Designing a nanobody against a Streptomyces DUF7716 domain-containing protein

The target was a DUF7716 domain-containing protein from Streptomyces, with the sequence: MTLESVLRSINEIDDELIIYVPQAGHLSLASNVELLSLASVENVDPNLRYLLEVQLAKDVIETWSEWRNGTVPTVEEMFAAISYYAEWDSYIPVES

The starting nanobody, numbered sequentially along its chain, was: EVQLVESGGGLVQAGGSLRLSCVASGIQWNDPPAAWYRQPPGNERDWVATILKIFHEFADSVKGRFTVSRDNAKNTLYLQMNSLEPEDTATYYCWDEKDIIWGQGTLVTVSS

This is the structural model for those sequences.
């Protein structure tokens, strides 16, 4: 599955899953992702890297919308918000 | 240069508690995925715990006895070890996924 398909359906995905992405390459909406359970974290494929927990990704998207008066994000805006949070451990700022 | 330094090890009686610390230097250690491992004397390194941004997981042998926490302001990861048993005797290491580095370890000895 792609990161795009995961973001489009994020509210239907189990909160307890964890989003893993390819270790190599530039992260994009086309990136193939794996949704792993917490029980799997001991033995993750070394070609994968942690991105965010699904529960946290949902919070990031919800917070993006709350800061923008309830605006529904496009999948590109979700990606920007998720990518920013994964790198900076903070919510992407509202542009002024 | 990125370094991880474990501390807090020592000698403790069975049933006792210790808190280990792992301090990172050379980077802003905001919230990387991290882990604790241990190496019992004469044995291979065993997984103890993995720390994500909001979820934590533990090896079955330590569940309910060990907990983890993080203080990002101090660039520090903690392992709280309670109800220690002689089988917990090992050198404990922290590990950082992002930089793929290990600390030098801190020795924990649990006497009966």

Every structure and binding outcome here was predicted, and nothing was measured.

Step 1. We begin in CDR2, with I54Y and F55N. This form was predicted to perform better than the starting design. Y54 kept isoleucine's backbone hydrogen bond to target E53 and its contacts with target E53, Q55 and L56, and added a hydrogen bond to target D59, plausibly thanks to its reach and hydroxyl. N55 traded phenylalanine's packing for an extra hydrogen bond to target E53. Neither change was tested alone, and both entered the parent, the best design so far.

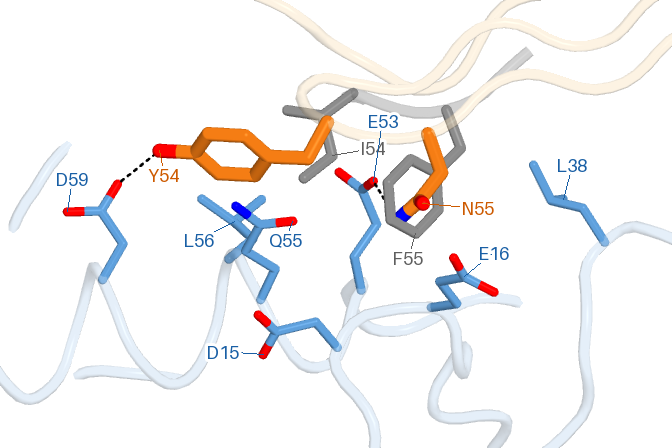
I54Y and F55N near target E53, Q55, L56 and D59, with old side chains gray, new ones orange and target residues blue. These views use one predicted model apiece and draw its polar contacts as dashes; the description keeps to bonds found in a majority of the models.

Step 2. After E97V, in CDR3, predicted binding improved. Both side chains only grazed target Y50, so the contacts offered little explanation. Perhaps removing a negative charge helped against this acidic target. V97 joined the parent.

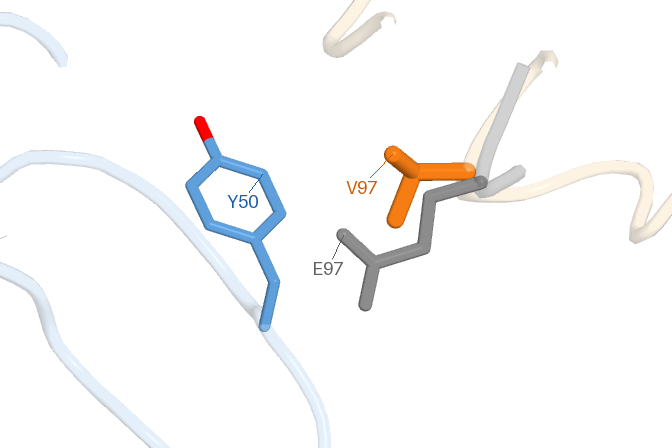
E97V beside target Y50.

Step 3. With P32N in CDR1 and H56I in CDR2, computed binding strength shrank sharply. Before and after, these positions only brushed target D89 and L38, respectively. Elsewhere, binder N30 lost its hydrogen bond to the target's D89 backbone, and framework W47 left target E42. Proline may have been holding CDR1 in shape. The parent stayed.

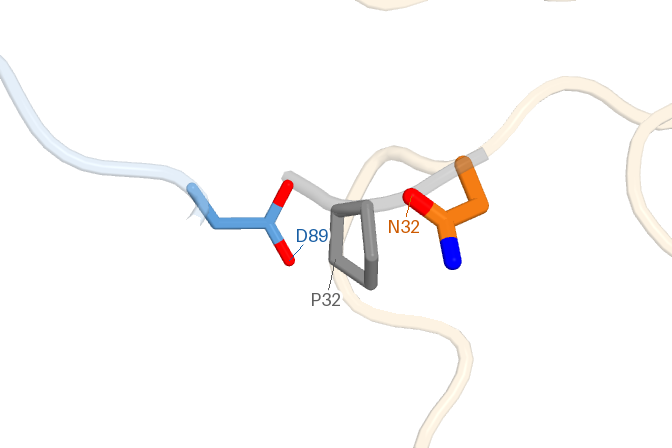
P32N beside target D89.

Step 4. The form with N55H in CDR2 and K98I in CDR3 was predicted to perform far worse than the parent. K98 had made a salt bridge with target D89 and a hydrogen bond to the target's A86 backbone, and isoleucine's side chain could supply neither. The nanobody settled differently, with H55 lacking asparagine's bonds to target E53. Both changes were dropped.

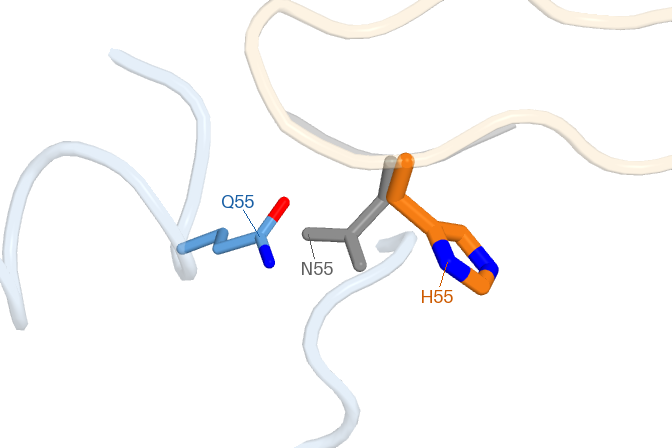
N55H near target Q55, with the old binder laid onto the new pose.

Step 5. After N30G in CDR1 and E57P in CDR2, modelled binding was reduced. G30 lost the hydrogen bond to the target's D89 backbone. P57 lay against target V41 instead of L38 and A39, and binder T50 and L52 also came off target L38. Poorer coverage of that helical leucine may have contributed. Neither change was kept.

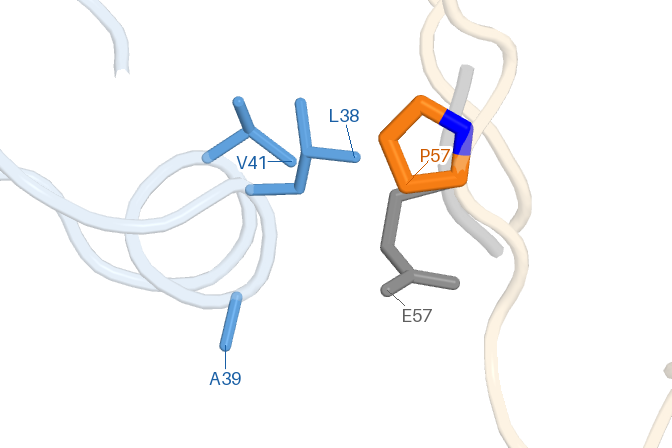
E57P with target L38, A39 and V41.

Step 6. With L52F and Y54V, both in CDR2, predicted binding strength fell steeply. No reliable placement emerged, so we can only reason from the old contacts. Binder L52 had nestled among target I18, L38, Y50 and E53, where a ring might crowd, and valine could not have replaced tyrosine's hydrogen bond to target D59. The parent remained.

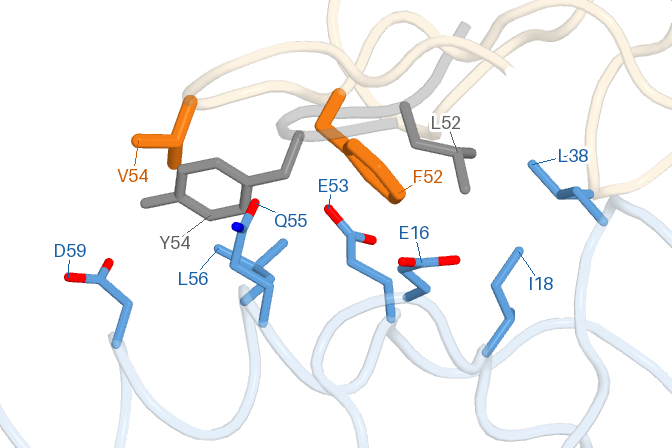
L52F and Y54V with target I18, L38, E53, Q55, L56 and D59.

Step 7. The form with P33Q in CDR1 and L52Q in CDR2 performed far worse than the parent in the prediction. Its position on the target was also uncertain. Both original residues had rested against target Y50, and polar amides probably suited this largely hydrophobic patch poorly. The pair was discarded.

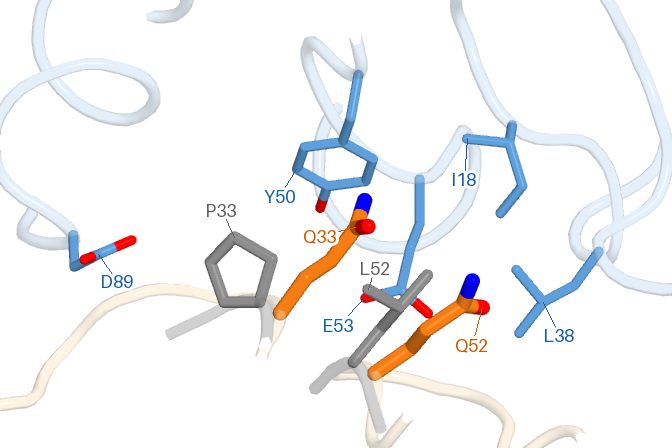
P33Q and L52Q near target I18, L38 and Y50, with the variant laid onto the earlier design's pose.

Step 8. After T50V and Y54N in CDR2, computed binding was greatly reduced, and no dependable complex was found. Binder T50 had touched target L38, which valine, of similar shape, might also have done. Suspicion therefore leaned toward asparagine, much shorter than the tyrosine that had reached target D59. Neither change went forward.

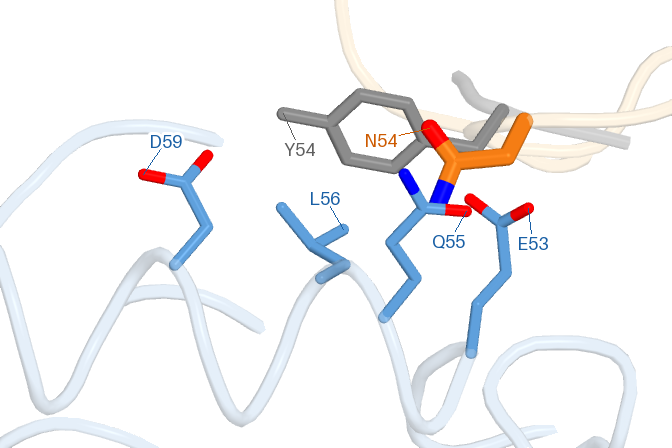
Y54N near target E53, Q55, L56 and D59, with the variant laid onto the earlier design's pose.

Step 9. With N30S in CDR1 and Y54L in CDR2, expected binding strength shrank considerably. S30 made no lasting contact. L54 retained the backbone bond to target E53 and still met target Q55 and L56, but lost the bond to target D59, and the nanobody moved. Hydrophobic contact alone may not have replaced what tyrosine offered. The parent stood.

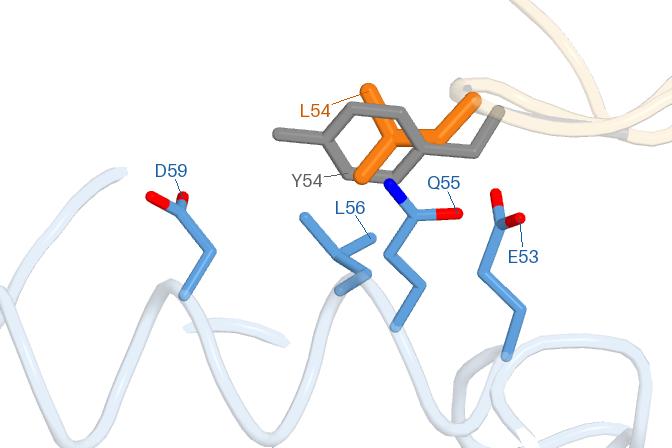
Y54L with target E53, Q55, L56 and D59.

Step 10. The form with T50F and Y54T, in CDR2, was predicted to perform far worse than the parent. It could not be placed with any certainty. Phenylalanine may have been too bulky beside target L38, while threonine offered a hydroxyl but probably lacked the reach to target D59. Both were set aside.

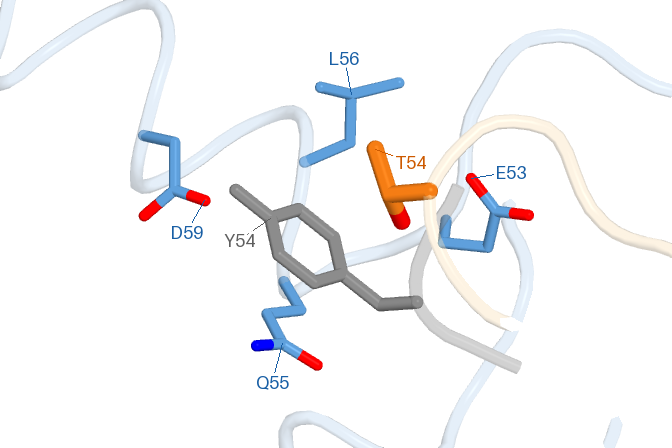
Y54T with target E53, Q55, L56 and D59.

Step 11. After W29K, in CDR1, predicted binding was about the same. Tryptophan had made no consistent contact. Lysine leaned against target D89 without forming a salt bridge, while binder N30 lost its bond to that residue's backbone. That bond, it seems, could be spared or compensated for. The parent kept W29.

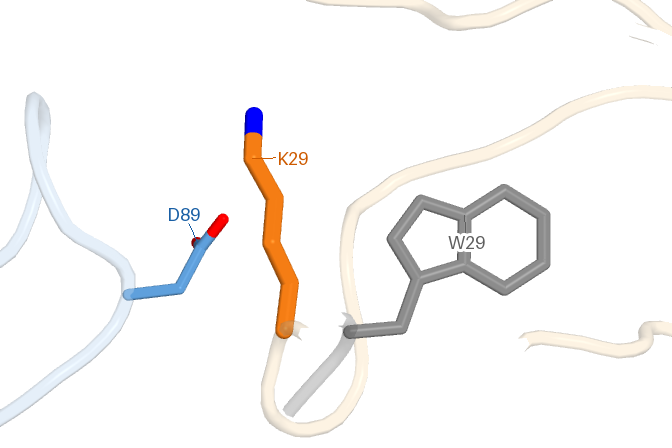
W29K beside target D89.

Step 12. With N55H in CDR2 and I100R in CDR3, computed binding strength grew. H55 preserved both kinds of hydrogen bond to target E53, and its ring added contact with target E16 and Q55. R100 reached target Q23 with a hydrogen bond, where isoleucine had found no regular partner. The credit could not be divided, but histidine's showing here pointed to K98I as the likelier trouble in step 4. This variant became the parent.

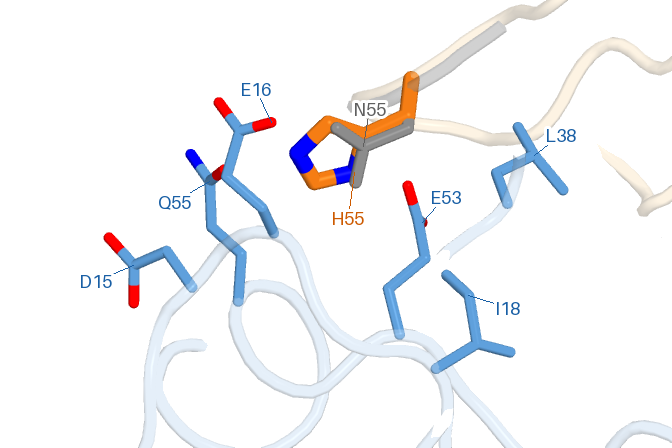
N55H with target D15, E16, I18, L38, E53 and Q55.

Step 13. The form with Y54N in CDR2 and R100Q in CDR3 was modelled as performing far worse than the parent. N54 kept only contact with target Q55, and Q100 lost the bond to target Q23. The nanobody was repositioned, bringing its E57 near target E16, a pairing of like charges. The shorter side chains probably anchored it less well, and neither was retained.

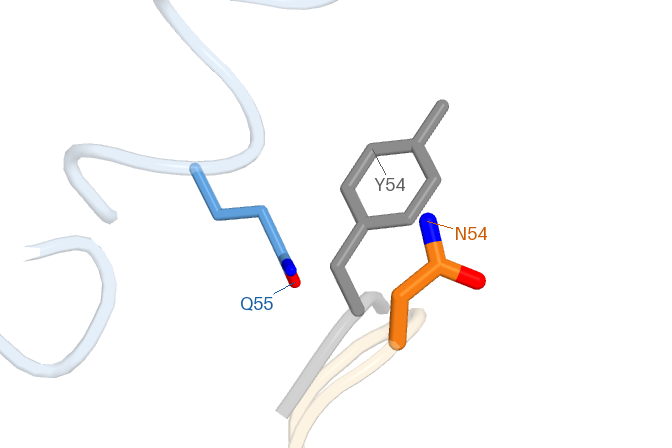
Y54N near target Q55, with the old binder laid onto the new pose.

Step 14. After N30I in CDR1 and K98I in CDR3, predicted binding was much reduced. I30 lost the bond to the target's D89 backbone. I98 settled against target Y50, giving up lysine's links to target A86 and D89. Together with step 4, this suggested that hydrophobic contact was a poor substitute for that positive charge. The parent stayed.

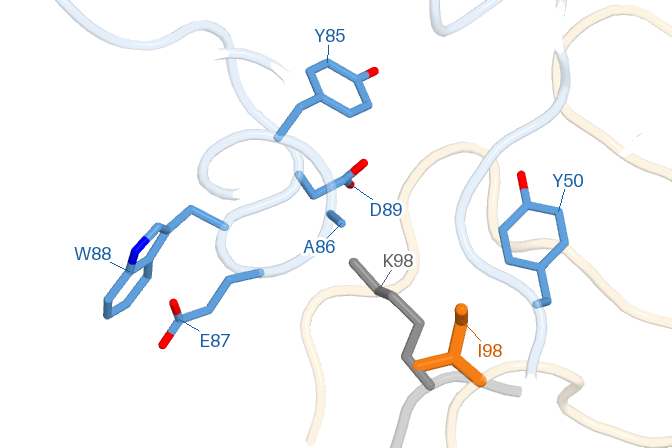
K98I with target Y50, A86 and D89.

Step 15. With P32N in CDR1 and T50I in CDR2, modelled binding strength shrank. Locally, little differed: N32 skimmed target D89, and I50 still met target L38. However, binder K98 lost its salt bridge and binder K53 left target L56, so the cost may have been indirect. Neither change was adopted.

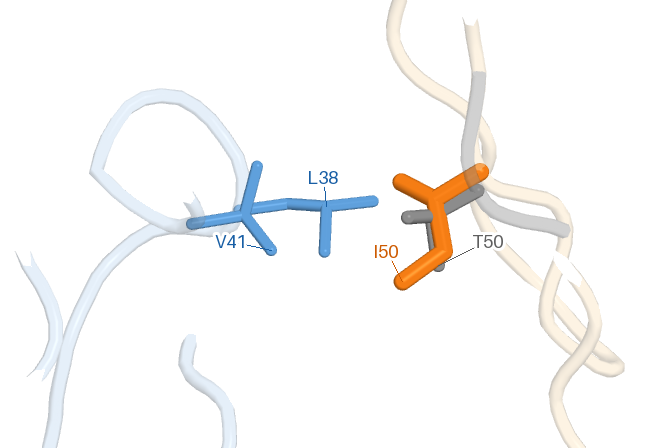
T50I with target L38 and V41.

Step 16. The form with P32G in CDR1 and E57H in CDR2 was predicted to perform worse than the parent. H57 added target V41 to glutamate's contacts, but binder T50 and L52 slipped off target L38, as in step 5. That rearrangement, or glycine loosening CDR1, might have outweighed the gain. Both changes were dropped.

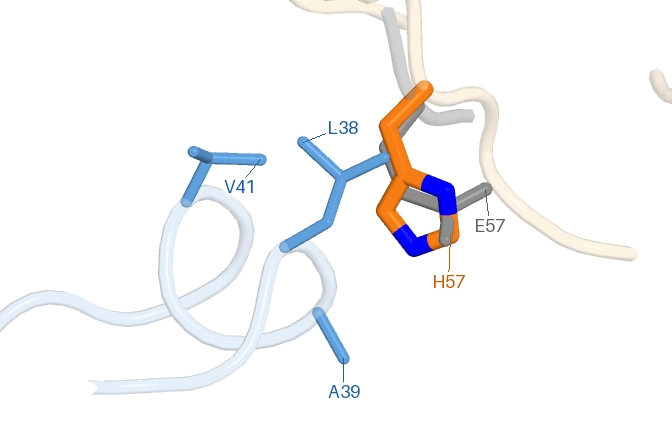
E57H with target L38, A39 and V41.

Step 17. After P32I in CDR1 and T50N in CDR2, computed binding dropped sharply. I32 remained at the fringe of target D89. The more polar N50 had only glancing contact with target L38 and V41, and binder H55 lost its hydrogen bonds to target E53, suggesting a less well seated CDR2. The parent remained.

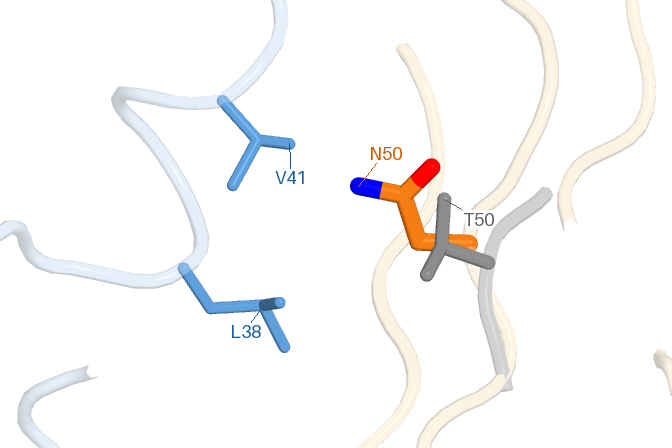
T50N with target L38 and V41.

Step 18. With P33L, in CDR1, predicted binding strength shrank greatly. Leucine still touched target Y50, but the nanobody sat differently, and binder N30, W47 and Y54 each lost a contact. Since this change came alone, proline's compact, rigid ring probably mattered beyond simply being hydrophobic. P33 was kept.

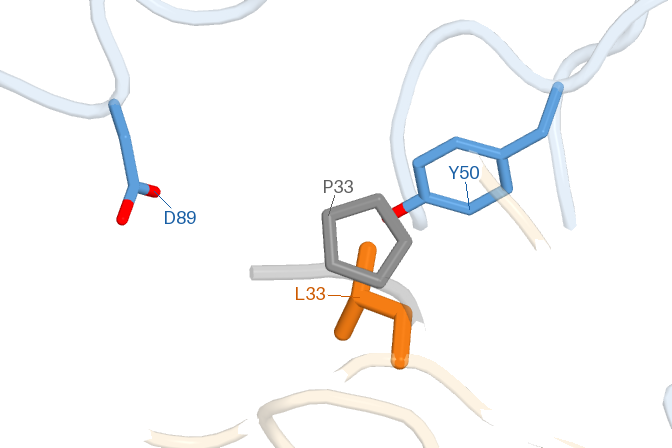
P33L with target Y50 and D89.

The best design overall came from step 12 and differed from the start by I54Y, F55H, E97V and I100R. It was predicted to bind far better than the start, with a confidently modelled interface. Its sequence was: EVQLVESGGGLVQAGGSLRLSCVASGIQWNDPPAAWYRQPPGNERDWVATILKYHHEFADSVKGRFTVSRDNAKNTLYLQMNSLEPEDTATYYCWDVKDRIWGQGTLVTVSS

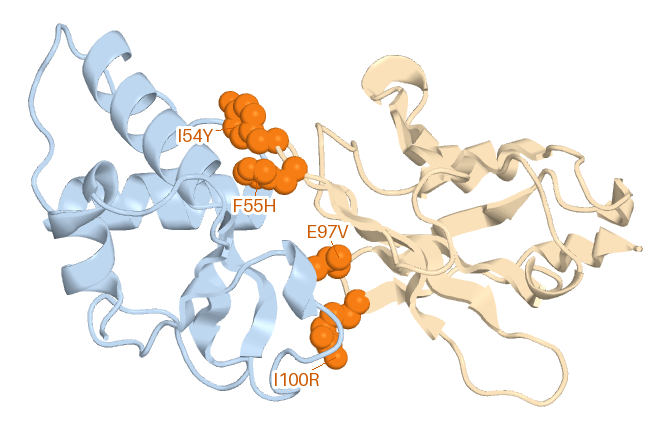
The final complex, with the target pale blue, the binder pale orange and side chains that differ from the start as orange spheres.

So what did this target want? The predictions favored a CDR2 whose residues 53 to 55 made backbone hydrogen bonds to the target's strand residue E53. They favored tyrosine at binder 54, covering target Q55 and L56 and reaching D59, and at binder 55 a side chain able to hydrogen-bond with target E53, with histidine adding packing. Around the target's hydrophobic I18, L38, A39, V41 and Y50, they favored keeping binder P33, W47, T50, L52 and E57. In CDR3, they favored valine over glutamate at 97, lysine at 98 for target A86 and D89, and arginine at 100 for target Q23.

The predictions argued against replacing binder P32 or P33, shortening Y54, removing the charge of K98, or putting bulkier or more polar residues at binder 50 and 52. Most of those changes came in pairs, so among these warnings only the one against P33L rested on a single change.